A surface that sets exposed arginines beside carboxylates and a cluster of aromatic and aliphatic side chains poses a mixed chemical problem: a binder must cover nonpolar groups without leaving buried charges unpaired. A putative lumazine-binding protein from Bacteroidota presented such a site to a nanobody. All structures and effects on binding described here were computed, reflecting how a predictive model judged each interface, and none was measured.

Target sequence: MKKLVLILALTLCFDCFSQEVENMEVEAVETVVNQFFEALEKQDTVLLKQVAFMEGQIWTVNNTVSPPRHRMRFFTDDLKSLISKNSYLETAKSMDVKIHVGMAMAWVPYEFRLNGEFSHCGVDVFTLVKKEDAWKIVNLSYTIDKEGCDHGV

Starting nanobody: QVQLVESGGGVVQAGGSLRLSCAASGSISKTDDMAWYRQAPGNVRRLVAAISYSGRFTNYEDSVRGRFTISRDNAENTVSLQMNSLKPEDTAIYYCNVESAPVGSGPGKESWGQGTQVTVSS

In silico complex, binder last:
Amino acid sequence: MKKLVLILALTLCFDCFSQEVENMEVEAVETVVNQFFEALEKQDTVLLKQVAFMEGQIWTVNNTVSPPRHRMRFFTDDLKSLISKNSYLETAKSMDVKIHVGMAMAWVPYEFRLNGEFSHCGVDVFTLVKKEDAWKIVNLSYTIDKEGCDHGV
Amino acid sequence: QVQLVESGGGVVQAGGSLRLSCAASGSISKTDDMAWYRQAPGNVRRLVAAISYSGRFTNYEDSVRGRFTISRDNAENTVSLQMNSLKPEDTAIYYCNVESAPVGSGPGKESWGQGTQVTVSS
């Protein structure tokens, strides 16, 4: 009985530590995604360089034109254009994070305001990698929608 | 602010060719895409072709692929559309477009020309 109780207690402790470590990694990924939105709002080039891999790709799917238009750019392009007379506000409606070892994905329904006015909604898909104990965004793919902007995607 | 002036439209026989040109003035960034759209009577404006600043990325409507070629001259701030093997269904007003680079998940800001008429007679 004492040996079985000890084995069971050790098993429960390992499960608790594993769940706590996973929760901390999810929160770390969420923090990096939110810092990307902060860098946009505050037009903070230092923060943008911290949270994104500058050679990373950004893909846009523009559903407001027919046929839908897509384009590609790099995070270095955002760096060059970040400081502007415009004001930008990107707000997450929710965030679903999936992690596998050193890779993460975040599915983020969002709303975008340009100069204080509603611009569009859509979904951001972030891909992140862990580098030197920090998560960094290596890809952003997003849609631009103006209709069906119900917040329950 | 970007100003766009199209030229090269006109009337041509089916199977013929035209070259559209668009001169951009004002602030053009190395991240700005240029494009051609067209609008036939009673239809929405539709993308024909788009080209990135480097020329490395192009996008074509399926019906024009292989017949139309988009190109840009960054020294002259111009975008051109070479239109070969023209068909009556290519008849439309053709518009030049510049889209400034998005930031974050932004939409980019678009500038439009006044349009140039292309008429393809059978």

Residues were numbered sequentially along each chain, without an antibody scheme. Initially, binder D33 paired with target R71, and binder E99 with target R69 and R71, while CDR3 residues 103 to 107 lay against the nonpolar cluster and its polar neighbours. Each design was built from and compared with the template, the best sequence up to that point.

N59M with P102G ranked better and became the template. In CDR3, P102 had rested against target R71 and R73, whereas glycine hydrogen-bonded to R73 through its backbone, perhaps helped by greater flexibility. CDR2 position 59 remained peripheral, and binder S105 lost a backbone bond to target E90. Neither substitution could be credited alone.

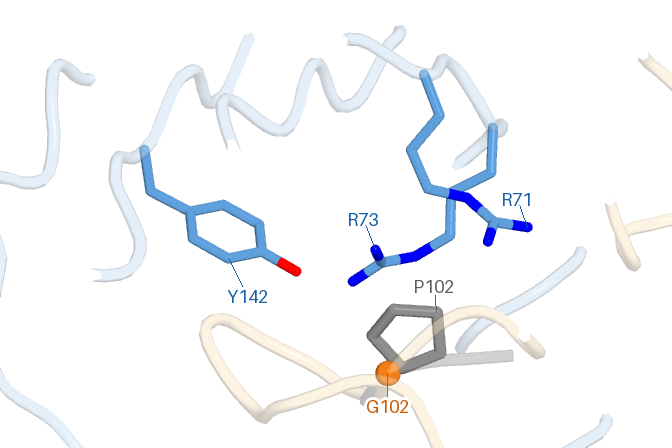
P102G is shown with the old side chain in gray, the new residue in orange, and target R71, R73 and Y142 in blue. These views use one predicted model apiece and draw its polar contacts as dashes; a bond that most other predictions lack is treated as absent in the text.

V103I with G106K ranked far worse. Isoleucine retained valine's target partners, including L40, L82 and Y88, but lysine lost glycine's backbone bond to target Y142. The nanobody shifted, and its D33 surrendered a salt bridge to target R69.

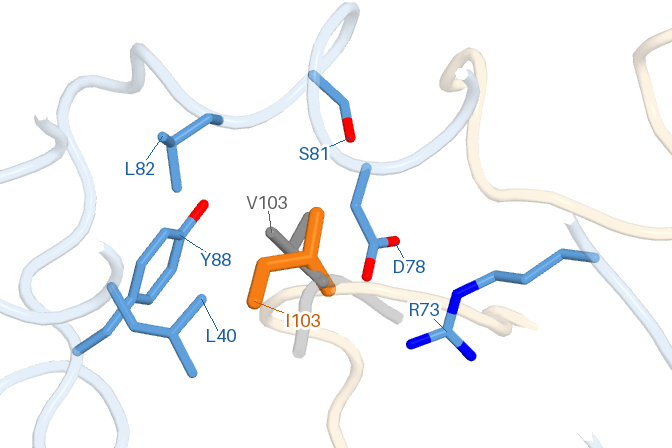
V103I is shown among target L40, D78, S81, L82 and Y88.

T31N with E99D was expected to hurt binding. In CDR1, asparagine exchanged a backbone bond to target R71 for bonds to target D77 and S81. The shorter acid at 99 paired with target R69 and R71, but binder D33 lost R69, so the new polar contacts came at a price.

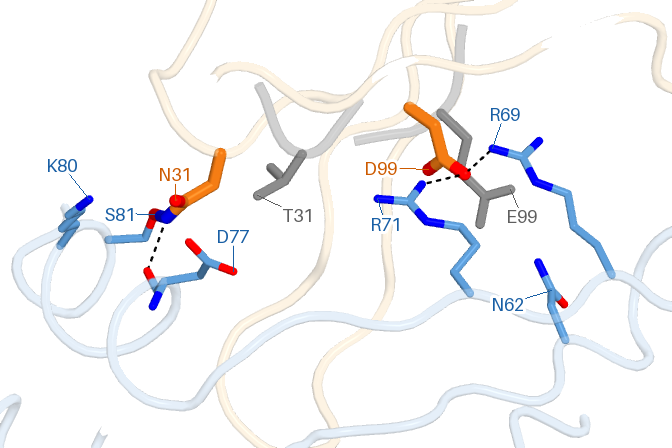
T31N and E99D are shown with target R69, R71, D77 and S81.

F57V with G104V was predicted to be severely damaging, and no reliable complex emerged. F57 in CDR2 had only grazed target M72, whereas the G104 backbone had bonded to target R73, D78 and Y142, making the glycine the likelier loss.

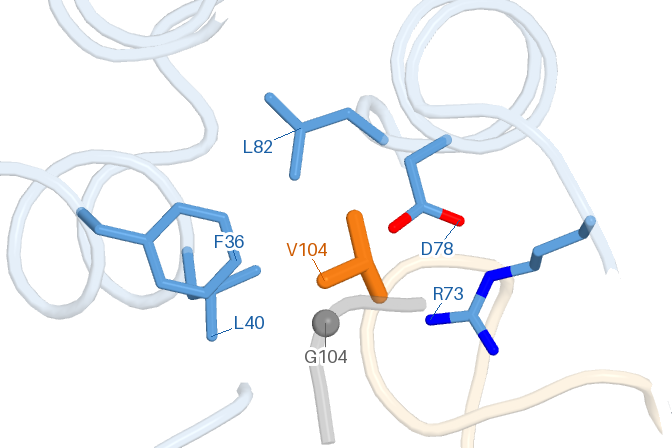
G104V is shown near target F36, L40, R73 and D78.

S100R with G106Y ranked worse. Position 100 stayed marginal, while tyrosine traded the bond to target Y142 for packing against target Y88, F112, L114 and H120. Three binder backbone bonds to target R71 and R73 disappeared, suggesting that accommodating the ring disturbed neighbouring contacts.

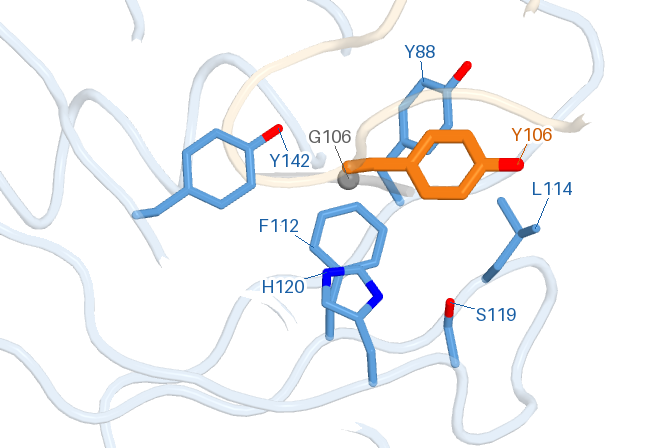
G106Y is shown with target Y88, F112, L114 and H120.

F57H with G104Q ranked far worse, leaving the nanobody without a dependable placement. A flexible polar side chain at 104 thus fared like valine, consistent with a shortage of room where glycine had bonded, although position 57 had again changed too.

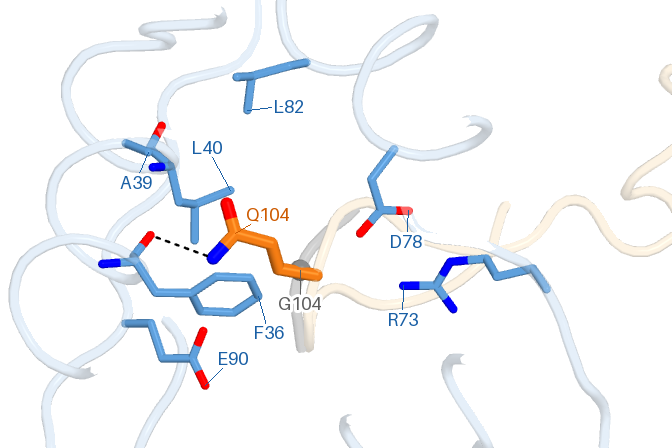
G104Q is shown among target F36, L40, R73, D78 and E90.

K30R with P107R was predicted to be advantageous, and both entered the template. CDR1 position 30 made no stable contact in either form. Arginine 107 left proline's target partners, F112 and H120, to hydrogen-bond with target T64 and lie against I144, while binder S100 gained a backbone bond to target R71. These gains may have outweighed repulsion from nearby target K146.

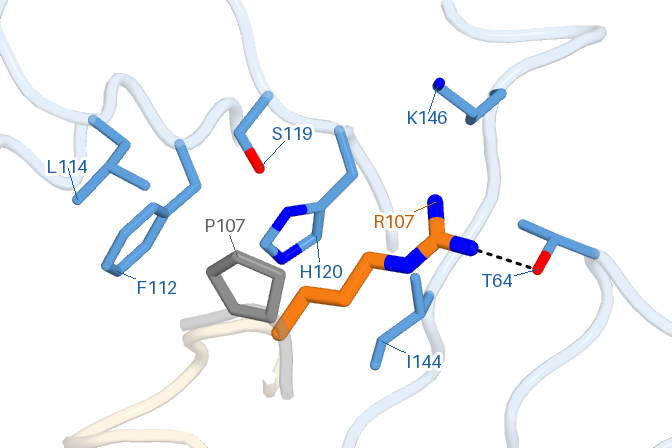
P107R is shown with target T64, F112, H120, I144 and K146.

A50E with M59K, both in CDR2, ranked worse. Glutamate formed a salt bridge with target R69, which alanine had scarcely reached, but lysine abandoned methionine's packing against target R69 and H70. Framework residues R46 and L47 also lost their bonds to target S66.

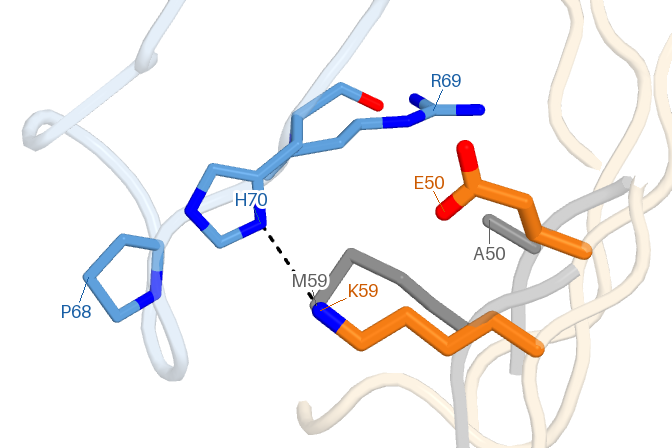
A50E and M59K are shown beside target P68, R69 and H70.

G106A with R107I was expected to hurt. Alanine preserved the bond to target Y142 and added contact with target F112. Isoleucine lay against target H120 and I144 but could not reproduce arginine's hydrogen bond to target T64, a plausible source of the decline.

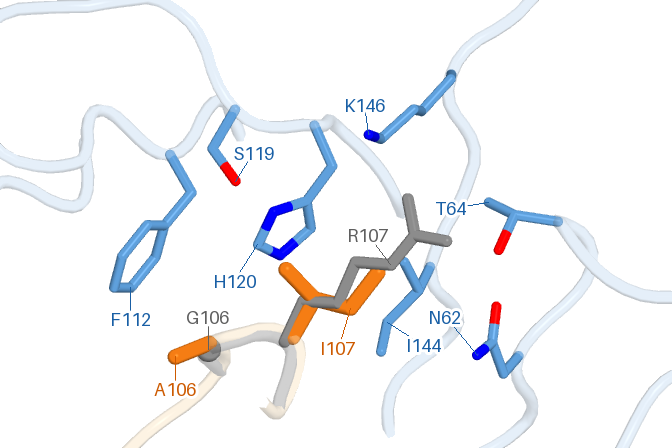
G106A and R107I are shown with target T64, F112, H120 and I144.

N97S with G106S ranked far worse and yielded no trustworthy binding geometry. In the template, these CDR3 residues had bonded to target R69 and Y142, respectively, and disturbing either could have been responsible.

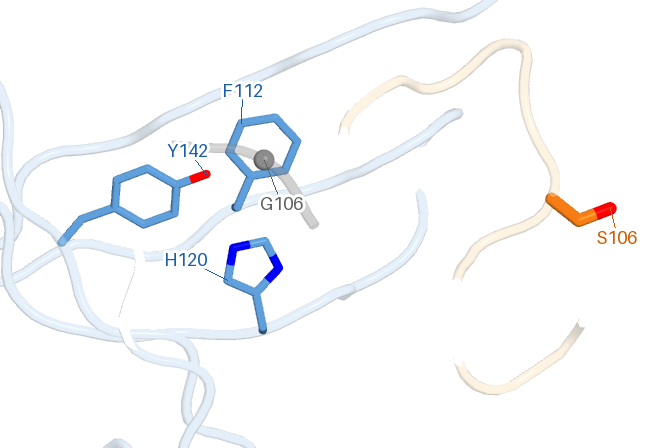
G106S is laid onto the template's pose beside target F112, H120 and Y142.

M34Q with G104Y was predicted to be highly damaging, with no credible docking. M34 in CDR1 had hardly contacted the target, though it may have supported the nanobody fold. Tyrosine probably crowded the space where glycine had bonded to target R73 and D78.

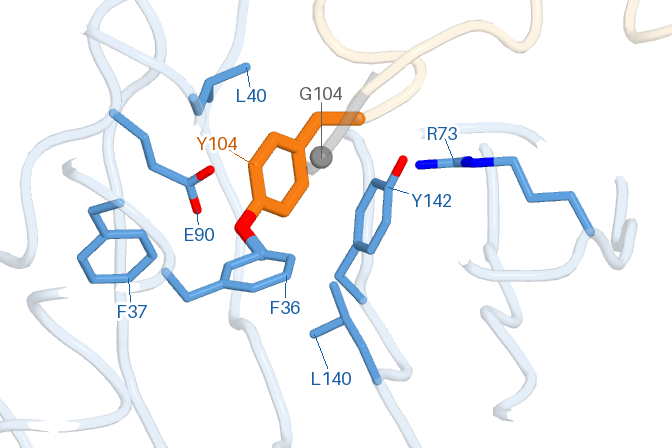
G104Y is shown among target F36, L40, R73, L140 and Y142.

D32W with E110Y ranked worse. Position 32 only brushed target R71 before and after. The new CDR3 tyrosine bonded to target N62, which glutamate had merely skirted, and touched target V65. Both framework bonds to target S66 vanished, however, possibly cancelling that gain.

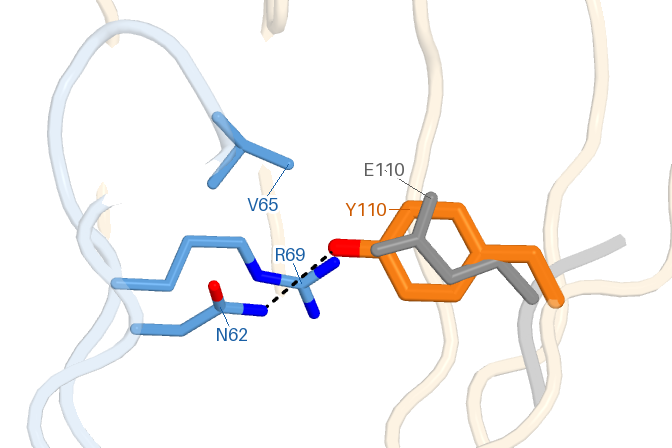
Binder E110Y is shown with target N62, V65 and R69.

D33E with M59K was predicted to be damaging. The longer CDR1 acid moved its salt bridge from target R71 to R69. Lysine bonded to the backbone of target H70, but replaced methionine's packing with a positive charge near R69, a presumably unfavourable exchange.

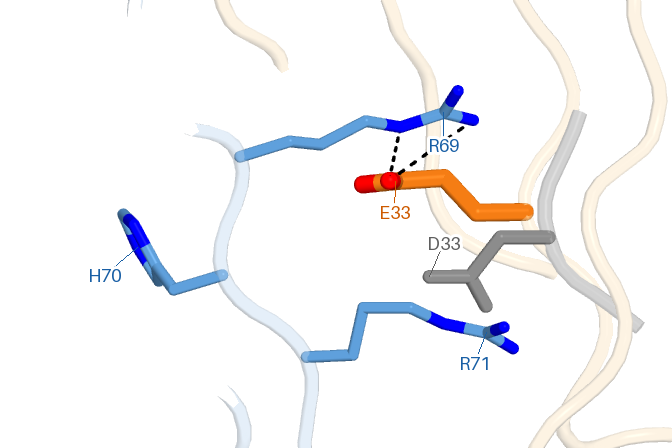
D33E is shown beside target R69, H70 and R71.

G104V with G106F ranked far worse, and the complex could not be modelled with confidence. Both glycines had offered backbone bonds, to target R73, D78 and Y142 between them, and bulky replacements may have prevented so close an approach.

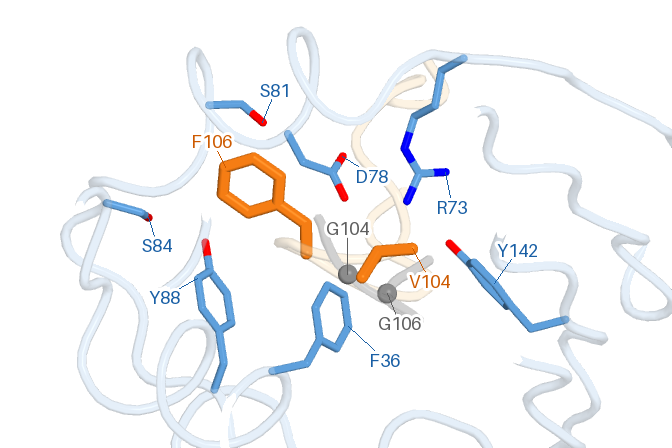
G104V and G106F are shown with target R73, D78, Y88 and Y142.

V103N with G106F was expected to hurt greatly and likewise gave no reliable arrangement. Asparagine introduced an amide where valine had met target L40 and L82, probably a poor match, but its effect was inseparable from that of phenylalanine.

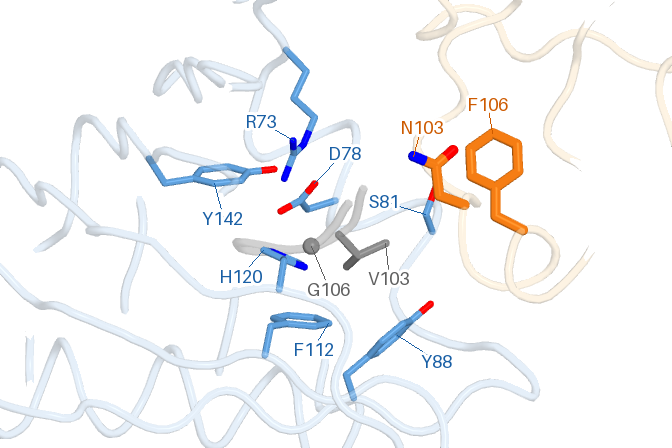
V103N and G106F are laid onto the template's pose near target D78, S81, Y88, F112 and Y142.

T31N with R107P ranked worse. Asparagine kept the backbone bond to target R71 and bonded to target D77. Proline returned to target F112 and H120 at the expense of T64 and I144, supporting the inference that arginine suited this position better.

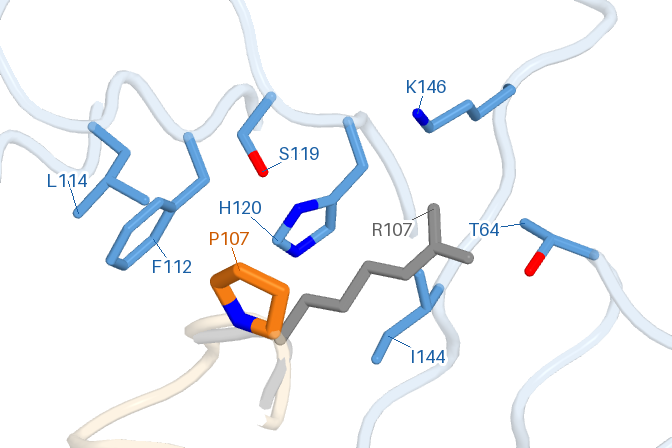
R107P is shown with target T64, F112, H120 and I144.

T31N with S100P ranked better, and both were retained. Each position kept its backbone bond to target R71, although 31 lost its packing against target D77. Binder D33 regained target R69 and binder E99 bonded to target N62, while some CDR2 packing and a framework bond to R69 were lost. Proline may have stiffened CDR3 in a useful shape, but it was never tested alone.

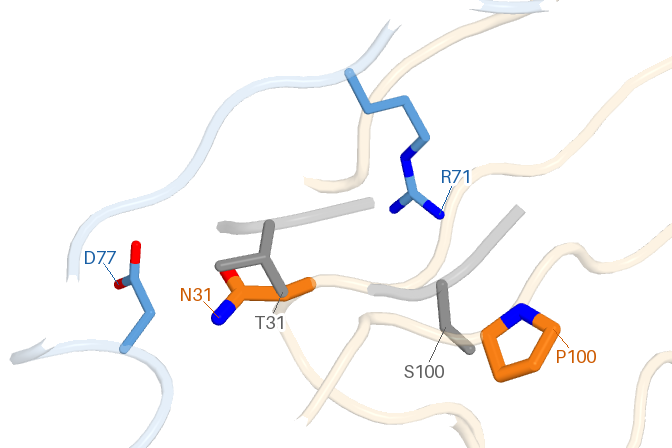
T31N and S100P are shown with target R71 and D77.

This design was the best overall, carrying K30R, T31N, N59M, S100P, P102G and P107R. It ranked far better than the starting nanobody, and its interface was predicted with moderate confidence.

Final nanobody: QVQLVESGGGVVQAGGSLRLSCAASGSISRNDDMAWYRQAPGNVRRLVAAISYSGRFTMYEDSVRGRFTISRDNAENTVSLQMNSLKPEDTAIYYCNVEPAGVGSGRGKESWGQGTQVTVSS

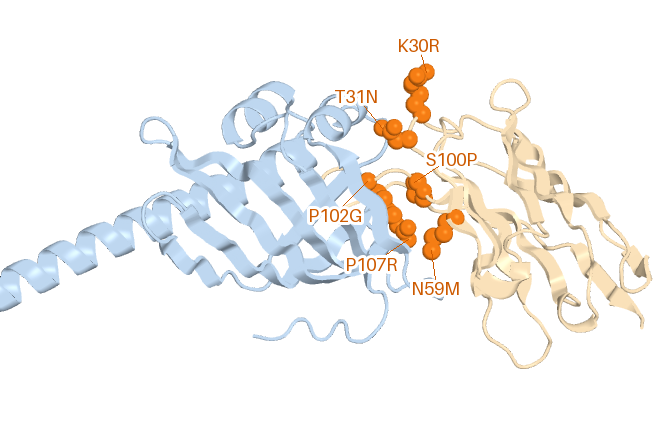
The final complex is shown with the target in pale blue, the binder in pale orange, and side chains that differ from the start as orange spheres.

Taken together, the predictions favoured a compact CDR3 tip: nonpolar V103 against target L40, L82 and Y88, glycines at 102 and 104 offering backbone bonds to target R73, and the small hydroxyl side chain of S105 meeting target E90 and D124. They also favoured binder D33 and E99, at their original lengths, opposite target R69 and R71, backbone bonds to R71 from positions 31 and 100, arginine at 107, and a preserved framework contact with target S66.

Because substitutions came in pairs, individual preferences remained inferences. The clearest change to avoid was replacing G104, which always accompanied the loss of a reliable complex. Every design that replaced G106 or placed lysine at 59 also ranked worse, and an added salt bridge or aromatic contact did not ensure better predicted binding when established contacts were lost.